# Reading an antibody interface on arsenate reductase

The surface that this antibody Fv covers on bacterial arsenate reductase is largely helical, with leucines and an isoleucine set among glutamates and an arginine. Neighbouring loops add further arginines and another leucine. Every statement about binding here comes from a computed assessment of a computed structure, and nothing is measured.

Target sequence: MALTIWHNPRCSKSRATLALIEAAGIDPEVRRYLDDPPSPAELGATLEALGLQPWELARMGEPLAAELGLSDLRRDATARDEWIAILSANPRLIERPVVITGDGRAALGRPPENVAGLL

Starting antibody: VH: EVQLVQSGAEVKKPGESLKISCKGSGYNFLFSFIGWVRQMPGKGLEWMGMISFYRSNKRYSPSFQGQVTISADKSITTAYLQWSSLKASDTAMYYCARIEYLPMAVVSDPWGQGTLVTVSS VL: DIVMTQTPLSSPVTLGQPASISCRSSQSVEDEDGFNYLSWLQQRPGQPPRLLIYKADERASGVPDRFSGSGAGTDFTLKISRVEAEDVGVYYCMQEKQYPFTFGGGTKVEIK

Co-folded model of the target and the binder:
Amino acid sequence: MALTIWHNPRCSKSRATLALIEAAGIDPEVRRYLDDPPSPAELGATLEALGLQPWELARMGEPLAAELGLSDLRRDATARDEWIAILSANPRLIERPVVITGDGRAALGRPPENVAGLL
Amino acid sequence: EVQLVQSGAEVKKPGESLKISCKGSGYNFLFSFIGWVRQMPGKGLEWMGMISFYRSNKRYSPSFQGQVTISADKSITTAYLQWSSLKASDTAMYYCARIEYLPMAVVSDPWGQGTLVTVSS
Amino acid sequence: DIVMTQTPLSSPVTLGQPASISCRSSQSVEDEDGFNYLSWLQQRPGQPPRLLIYKADERASGVPDRFSGSGAGTDFTLKISRVEAEDVGVYYCMQEKQYPFTFGGGTKVEIK
């Protein structure tokens, strides 16, 4: 089974999610998304697979979110591409971990058990 | 090469207005911030505030709130620091710096060359 | 506001000898992921500040390996393993963990 995890090794939920994948006997592709950020196109496809809007994948508790004024950015279809561009350019704002299957399913490992249905 | 170029030295009298500039080049500054730092003669560095080019979001250090105005013109990638009425105590070197939110760090790099402001009667 | 306290205020050093500068913050500059938002700046006489170290221990591009940073949380150290004439200047620690960003008071390194 082909799986990719957008991993932050310093994040406990990211580590726990990776451990669940490995316990299921899967050797996932580990993407260090902070060093290798997703493109706007990748984010768009991943959000569709997650069933999330971009503002739902944004880490609004990050100081950068406040400094860019994201609480005031519209959360509707007219701003969707702008949110995606912001997340792609500022990967520190992307919630983690994201797990993506080779057949195009995805889950956010918060809590880590959310990914169980992909395994 | 990423560069910040500041406007030239100024000699002013108390009560006069002044606007100094910091122009960025060699990088896409859209999600970067320009910070302003004061260094009084013989003294250390004091953070004054910063501004984003994205939506002109800005922050002032509490010590400088109401004392100066920070603004930006995104079309020419230029930030400004402005006084409506200068005081002799505003005599200092003023630096700008690019503040960059990297994935796991915040850095101030590069710095402009500085603008010396002298206010005397 | 996070207060940054540097010691010593002045560090006269013989050429080729080490220098060590301490910076303490009034509260942690470490985020929940364990990254420290602590930078070291060098200001040579008559020049603007220059980034030396970020993330407490990462050298910026072009910074010689005689400069090293260490520490976490509230206690940080900058070391120069062998001071050269070009290292004369004032060194500042800076936190960028939270608004307002703040500097230490500076440490003057000079050749005796």

Numbering runs sequentially along each chain and follows no antibody scheme. Antibody residues are marked VH or VL, and unmarked residues belong to the target. Each variant is built on and compared with the current lead, which at first is the starting antibody.

## The helical face and its borders

VH F31->G removes a CDR-H1 ring that rests against L68, I86 and A89. Assessed against the target, the variant shows a large loss in predicted affinity. No reliable bound structure emerges, but glycine has no side chain to cover these nonpolar residues, and it may also loosen the loop.

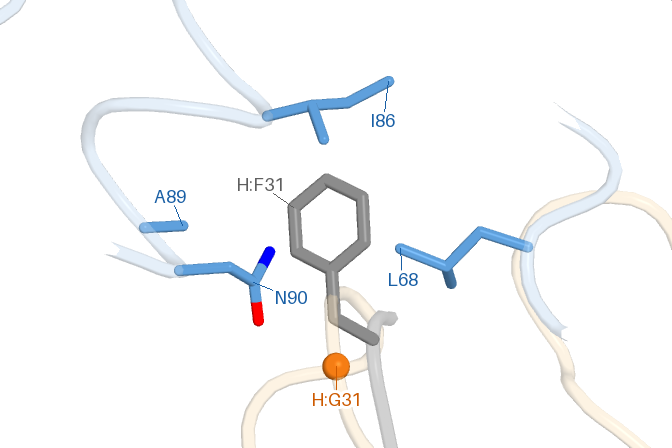
VH F31->G beside L68, I86, A89 and N90, with the old side chain in gray, the new residue in orange and target residues in blue. Only one of the repeated predictions is pictured each time, with dashes for its possible hydrogen bonds; a bond that most other predictions lack is treated as absent in the text.

VH Y54->V alters a CDR-H2 tyrosine that lies against L68, E82 and I86 and hydrogen bonds to E82. The variant is predicted to associate far less readily than the current lead. Its placement on the target is uncertain. Valine is hydrophobic, but probably lacks the reach to cover L68 and I86, and it has no hydroxyl for E82.

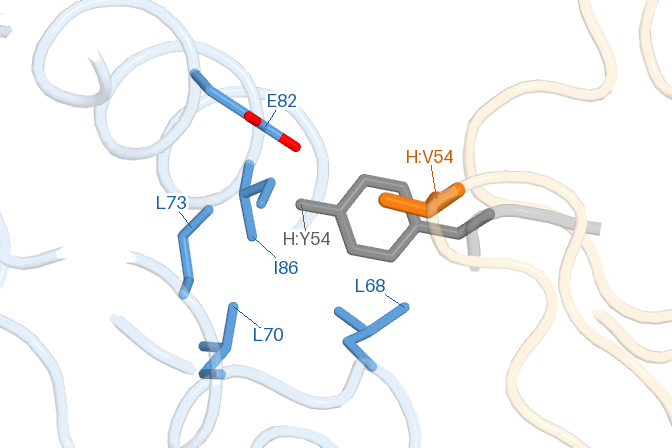
VH Y54->V with target L68, L70, L73, E82 and I86.

VH A105->T enlarges a CDR-H3 residue whose backbone hydrogen bonds to R92. Upon this substitution, the complex is expected to form about as readily as before. The bond survives, as a main-chain contact often can when the side chain changes. Elsewhere, VL Y99 gains packing and a hydrogen bond with E67, without evident benefit, and the lead keeps alanine.

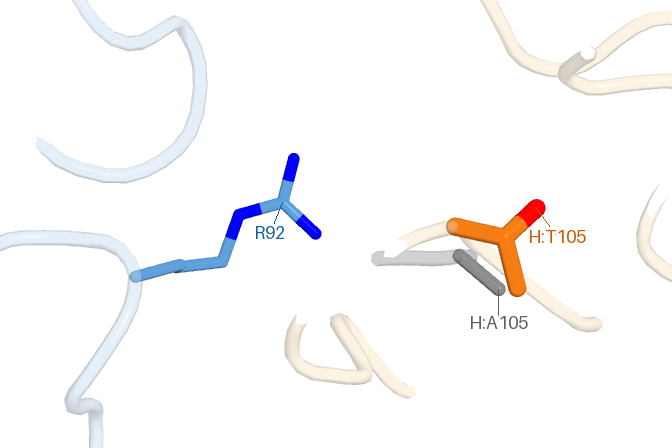
VH A105->T beside target R92.

VH R55->Y replaces a CDR-H2 arginine that only grazes L68, G69, D72 and L73. The antibody ends up binding much worse in the prediction. It has no dependable pose, and such light original contacts do not explain so large a loss. The positive charge may matter, or a rigid ring may not fit where a flexible chain does.

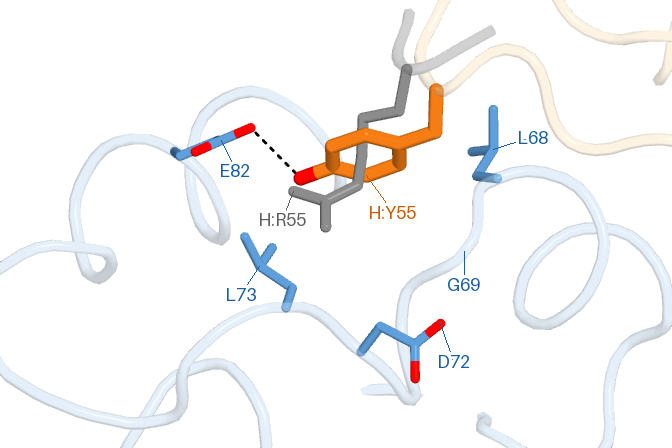
VH R55->Y with target L68, G69, D72, L73 and E82.

VH Y54->K returns to the tyrosine that covers L68 and I86 and bonds to E82. Carrying lysine, the modelled complex appears far less stable than the current lead, and its geometry is unresolved. Lysine could in principle pair with E82. Taken with valine, its result suggests that neither charge nor a small nonpolar group can stand in for a broad ring with a polar tip.

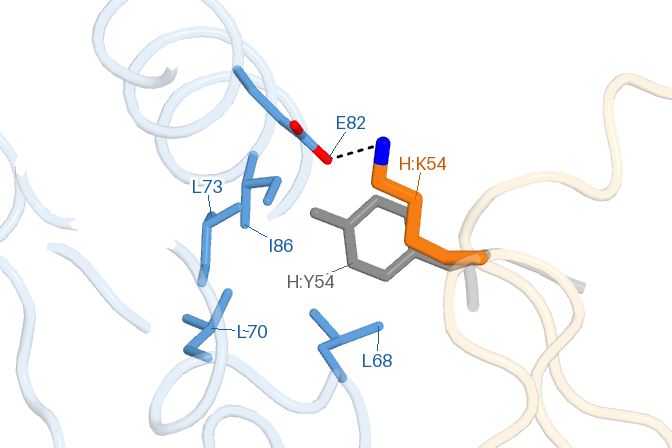
VH Y54->K with target L68, L70, L73, E82 and I86.

## From the target's loops to L64 and L68

VH M104->K puts a charge on a CDR-H3 residue that leans on L34. The computation finds essentially no change in affinity, and methionine stays. Lysine also lies against L34, probably because its long hydrocarbon stem can do the same job while the charged end remains in water.

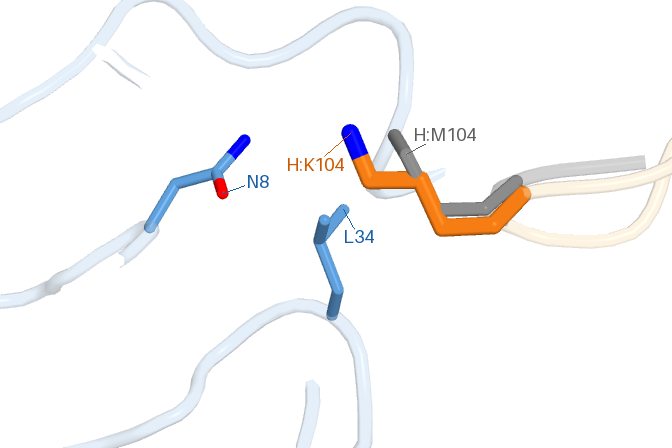
VH M104->K near target N8 and L34.

VH S52->Y/VL G34->W makes two small residues aromatic. The CDR-H2 serine brushes L68, while the CDR-L1 glycine hydrogen bonds to R10 through its backbone. This variant is predicted to associate much less readily than the current lead, and it cannot be placed with confidence. Crowding is plausible at either site, as is strain from replacing a loop glycine, but the two effects cannot be separated.

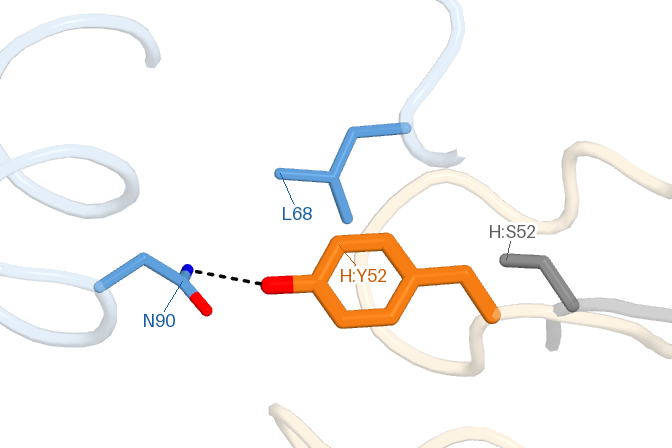
VH S52->Y, one of the paired substitutions, near target L68 and N90.

VH F33->R exchanges a CDR-H1 ring seated against L64, E67 and L68. With arginine there, the complex is expected to form far less readily. The new side chain only skims those residues. VH R55 gains contact with G69 and a hydrogen bond to the D72 backbone, and VH N57 bonds to the A66 backbone, but these additions apparently cannot repay the lost leucine packing.

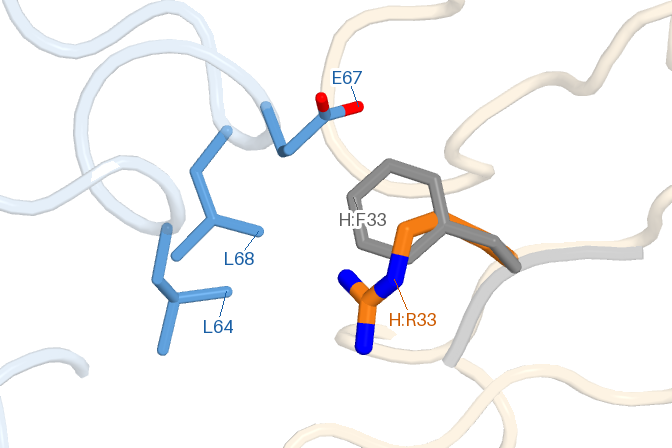
VH F33->R with target L64, E67 and L68.

VH F33->H offers the same L64, E67 and L68 surface a smaller, more polar ring. The antibody ends up with worse predicted binding. Histidine touches E67 and bonds to its backbone, but gives up both leucines. VH N57 adds bonds to the A66 and E67 backbones, and VH Y101 meets E67. Keeping a ring may explain why the loss is milder than with arginine, though the site seems to prefer a nonpolar one.

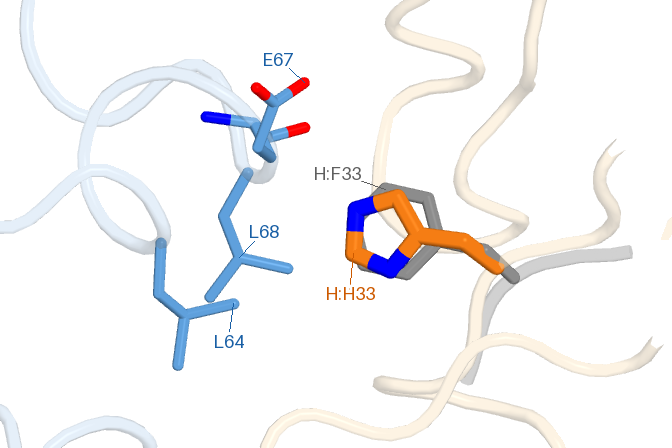
VH F33->H with target L64, E67 and L68.

## Around the target's R92 and R10

VL Y37->E replaces a CDR-L1 tyrosine that hydrogen bonds to R92. Carrying glutamate, the modelled complex appears more stable, and this variant becomes the current lead. The contacts do not explain the gain: glutamate has no consistent partner on the target, and VL D33 loses its packing against R10. One possibility is longer-range attraction between the added negative charge and a region bearing R10, R92 and R96.

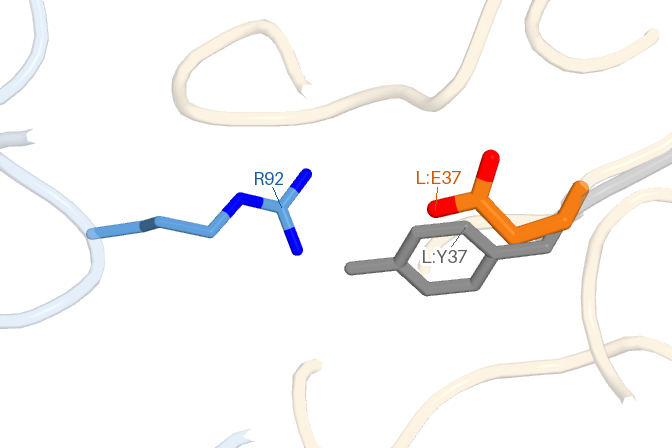
VL Y37->E near target R92.

VH Y101->H shrinks a CDR-H3 ring that lies against L64 and R92. Assessed against the target, the variant shows a loss in predicted affinity. Histidine keeps L64 and hydrogen bonds to E67, but no longer covers R92. VH N57 also gains contact with E67 and bonds to the A66 and E67 backbones. As at VH position 33, extra hydrogen bonds seem a poor trade for well-placed aromatic surface.

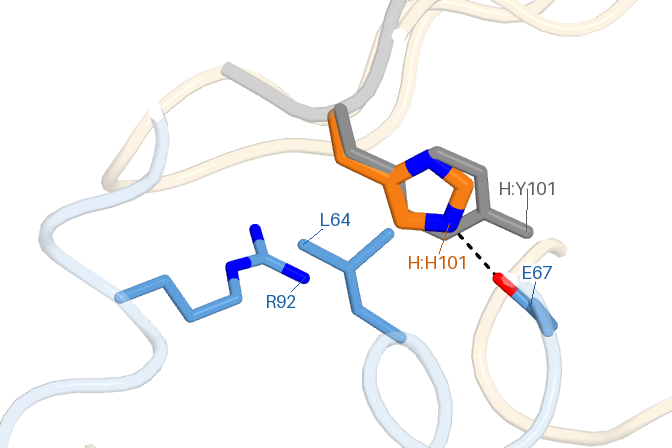
VH Y101->H with target L64, E67 and R92.

VL F35->M changes the CDR-L1 ring that rests on R10. The variant is predicted to associate about as readily as the current lead, which stays unchanged. Methionine maintains the packing, although the backbone hydrogen bond from VL G34 to R10 disappears. A flexible nonpolar chain apparently serves about as well as a ring against this arginine.

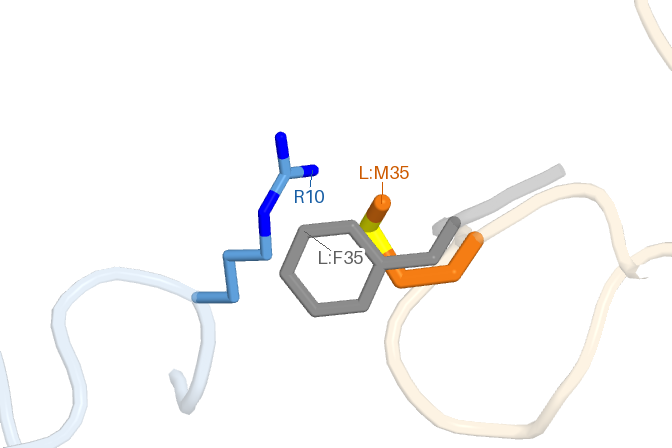
VL F35->M beside target R10.

## Around the target's E67 and L68

VH R59->N shortens a CDR-H2 residue that presses against E67 and forms a salt bridge with it. Upon this substitution, the complex is expected to form more readily, so it joins VL Y37->E in the current lead. Asparagine hydrogen bonds to E67, and VH N57 gains a bond to that residue's backbone. A compact neutral group may let the loop settle better, and an exposed salt bridge is often worth little because water competes for both charges.

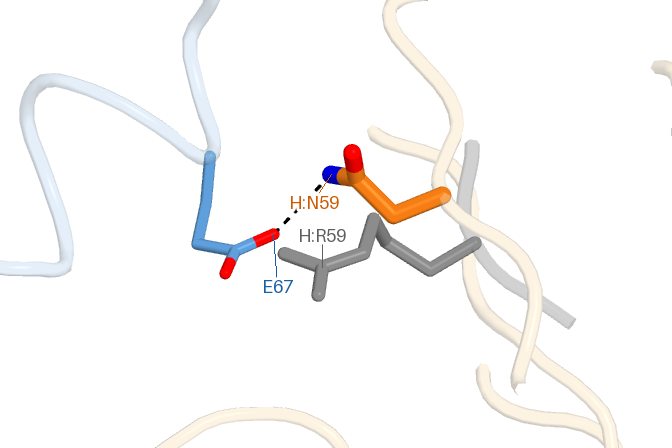
VH R59->N beside target E67.

VL F35->M/Y99->V combines the methionine substitution at R10 with a change to a CDR-L3 tyrosine that hardly reaches E67. The antibody ends up binding better in the prediction, and both substitutions enter the current lead. Methionine again lies along R10, while valine now makes firm contact with E67. The earlier neutral result for methionine points toward a better fit by valine, but that comparison uses a different lead and valine is never tested alone, so the gain belongs to the pair.

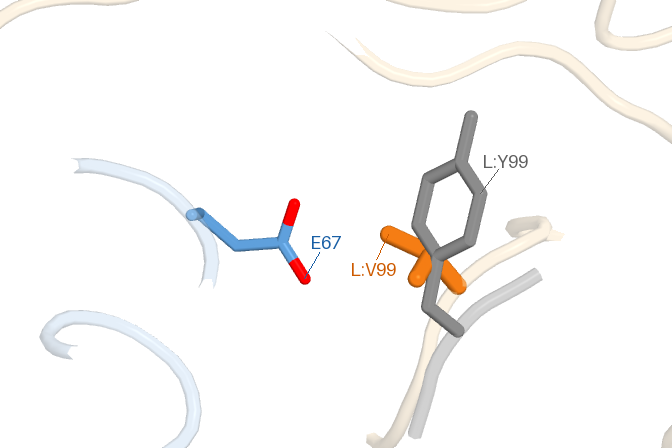
VL Y99->V, one of the paired substitutions, beside target E67.

VH S52->R lengthens the CDR-H2 serine, which in this lead lightly touches E67 and L68. Carrying arginine, the modelled complex appears far less stable than the current lead. No trustworthy arrangement is found for it. Although E67 offers an opposite charge, there is probably too little room for such a long side chain.

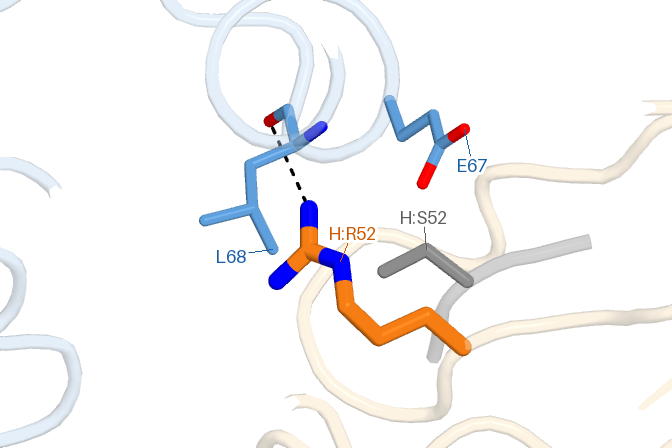
VH S52->R with target E67 and L68.

VH N59->K/L102->D changes the asparagine bonded to E67 and a CDR-H3 leucine whose backbone bonds to R92. The computed result is a large loss in affinity. Lysine touches E67 without the hydrogen bond, aspartate keeps the backbone bond to R92, and VH N57 loses its packing against E67 and G69. A long cation at VH position 59 may unsettle CDR-H2, or aspartate may be costly to shield from water. Neither can be blamed alone.

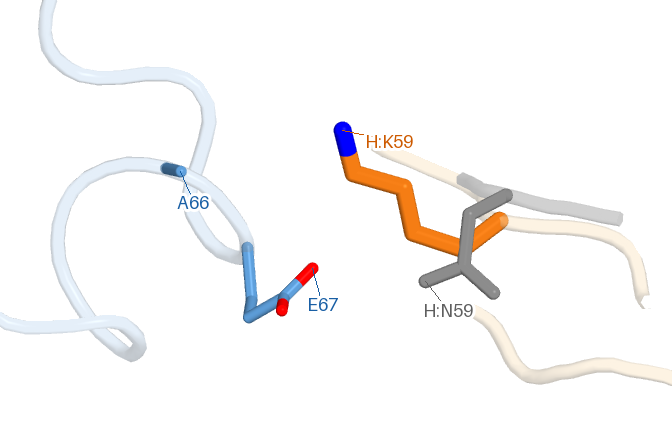
VH N59->K, one of the paired substitutions, near target A66 and E67.

VH S52->I puts a branched nonpolar group in place of the serine at the edge of E67 and L68. The variant is predicted to associate far less readily than the current lead. Isoleucine itself only grazes L68, while VH F31, VH F33 and VH Y54 all lose their packing against it. Added bulk probably pushes these rings away from the leucine, an explanation consistent with the arginine variant and the pair containing tyrosine.

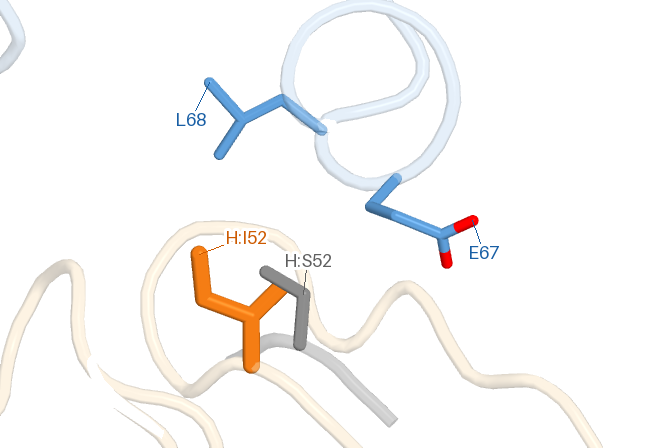
VH S52->I with target E67 and L68.

## The interface as a whole

The best design of the series carries VH R59->N and VL F35->M/Y37->E/Y99->V. Its predicted binding is far better than that of the starting antibody, and its interface is modelled with confidence.

Final antibody: VH: EVQLVQSGAEVKKPGESLKISCKGSGYNFLFSFIGWVRQMPGKGLEWMGMISFYRSNKNYSPSFQGQVTISADKSITTAYLQWSSLKASDTAMYYCARIEYLPMAVVSDPWGQGTLVTVSS VL: DIVMTQTPLSSPVTLGQPASISCRSSQSVEDEDGMNELSWLQQRPGQPPRLLIYKADERASGVPDRFSGSGAGTDFTLKISRVEAEDVGVYYCMQEKQVPFTFGGGTKVEIK

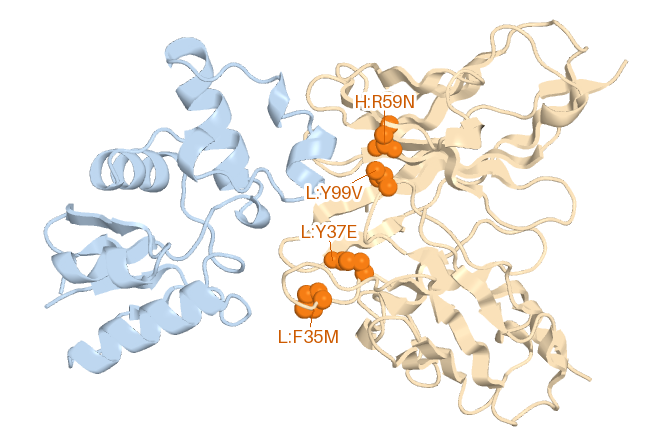
The whole final complex, with the target in pale blue, the antibody in pale orange and the side chains that differ from the start as orange spheres.

The predictions favor aromatic cover for the target's helical face: VH F31, VH F33 and VH Y54 around L68, the tyrosine also bonding to E82, and VH Y101 across L64 and R92. Beside these rings, they favor a small residue at VH position 52 and arginine over tyrosine at VH position 55. Around E67 they prefer compact neutral partners, with VH N57 and VH N59 supplying hydrogen bonds and VL V99, introduced together with VL M35, supplying packing.

Toward the target's arginines, the predictions favor an acidic CDR-L1. In the final model VL E32 pairs with the target's R59, despite lying near E62, and VL D33 pairs with R96, while VL E37 is preferred without a steady contact. There is some latitude in the side chains nearby: phenylalanine or methionine at VL position 35, methionine or lysine at VH position 104, and alanine or threonine at VH position 105, where the backbone holds R92.

The changes to avoid, by these predictions, are shrinking the VH rings or trading them for charges, adding bulk at VH position 52, and placing a positive side chain simply because a target glutamate is near.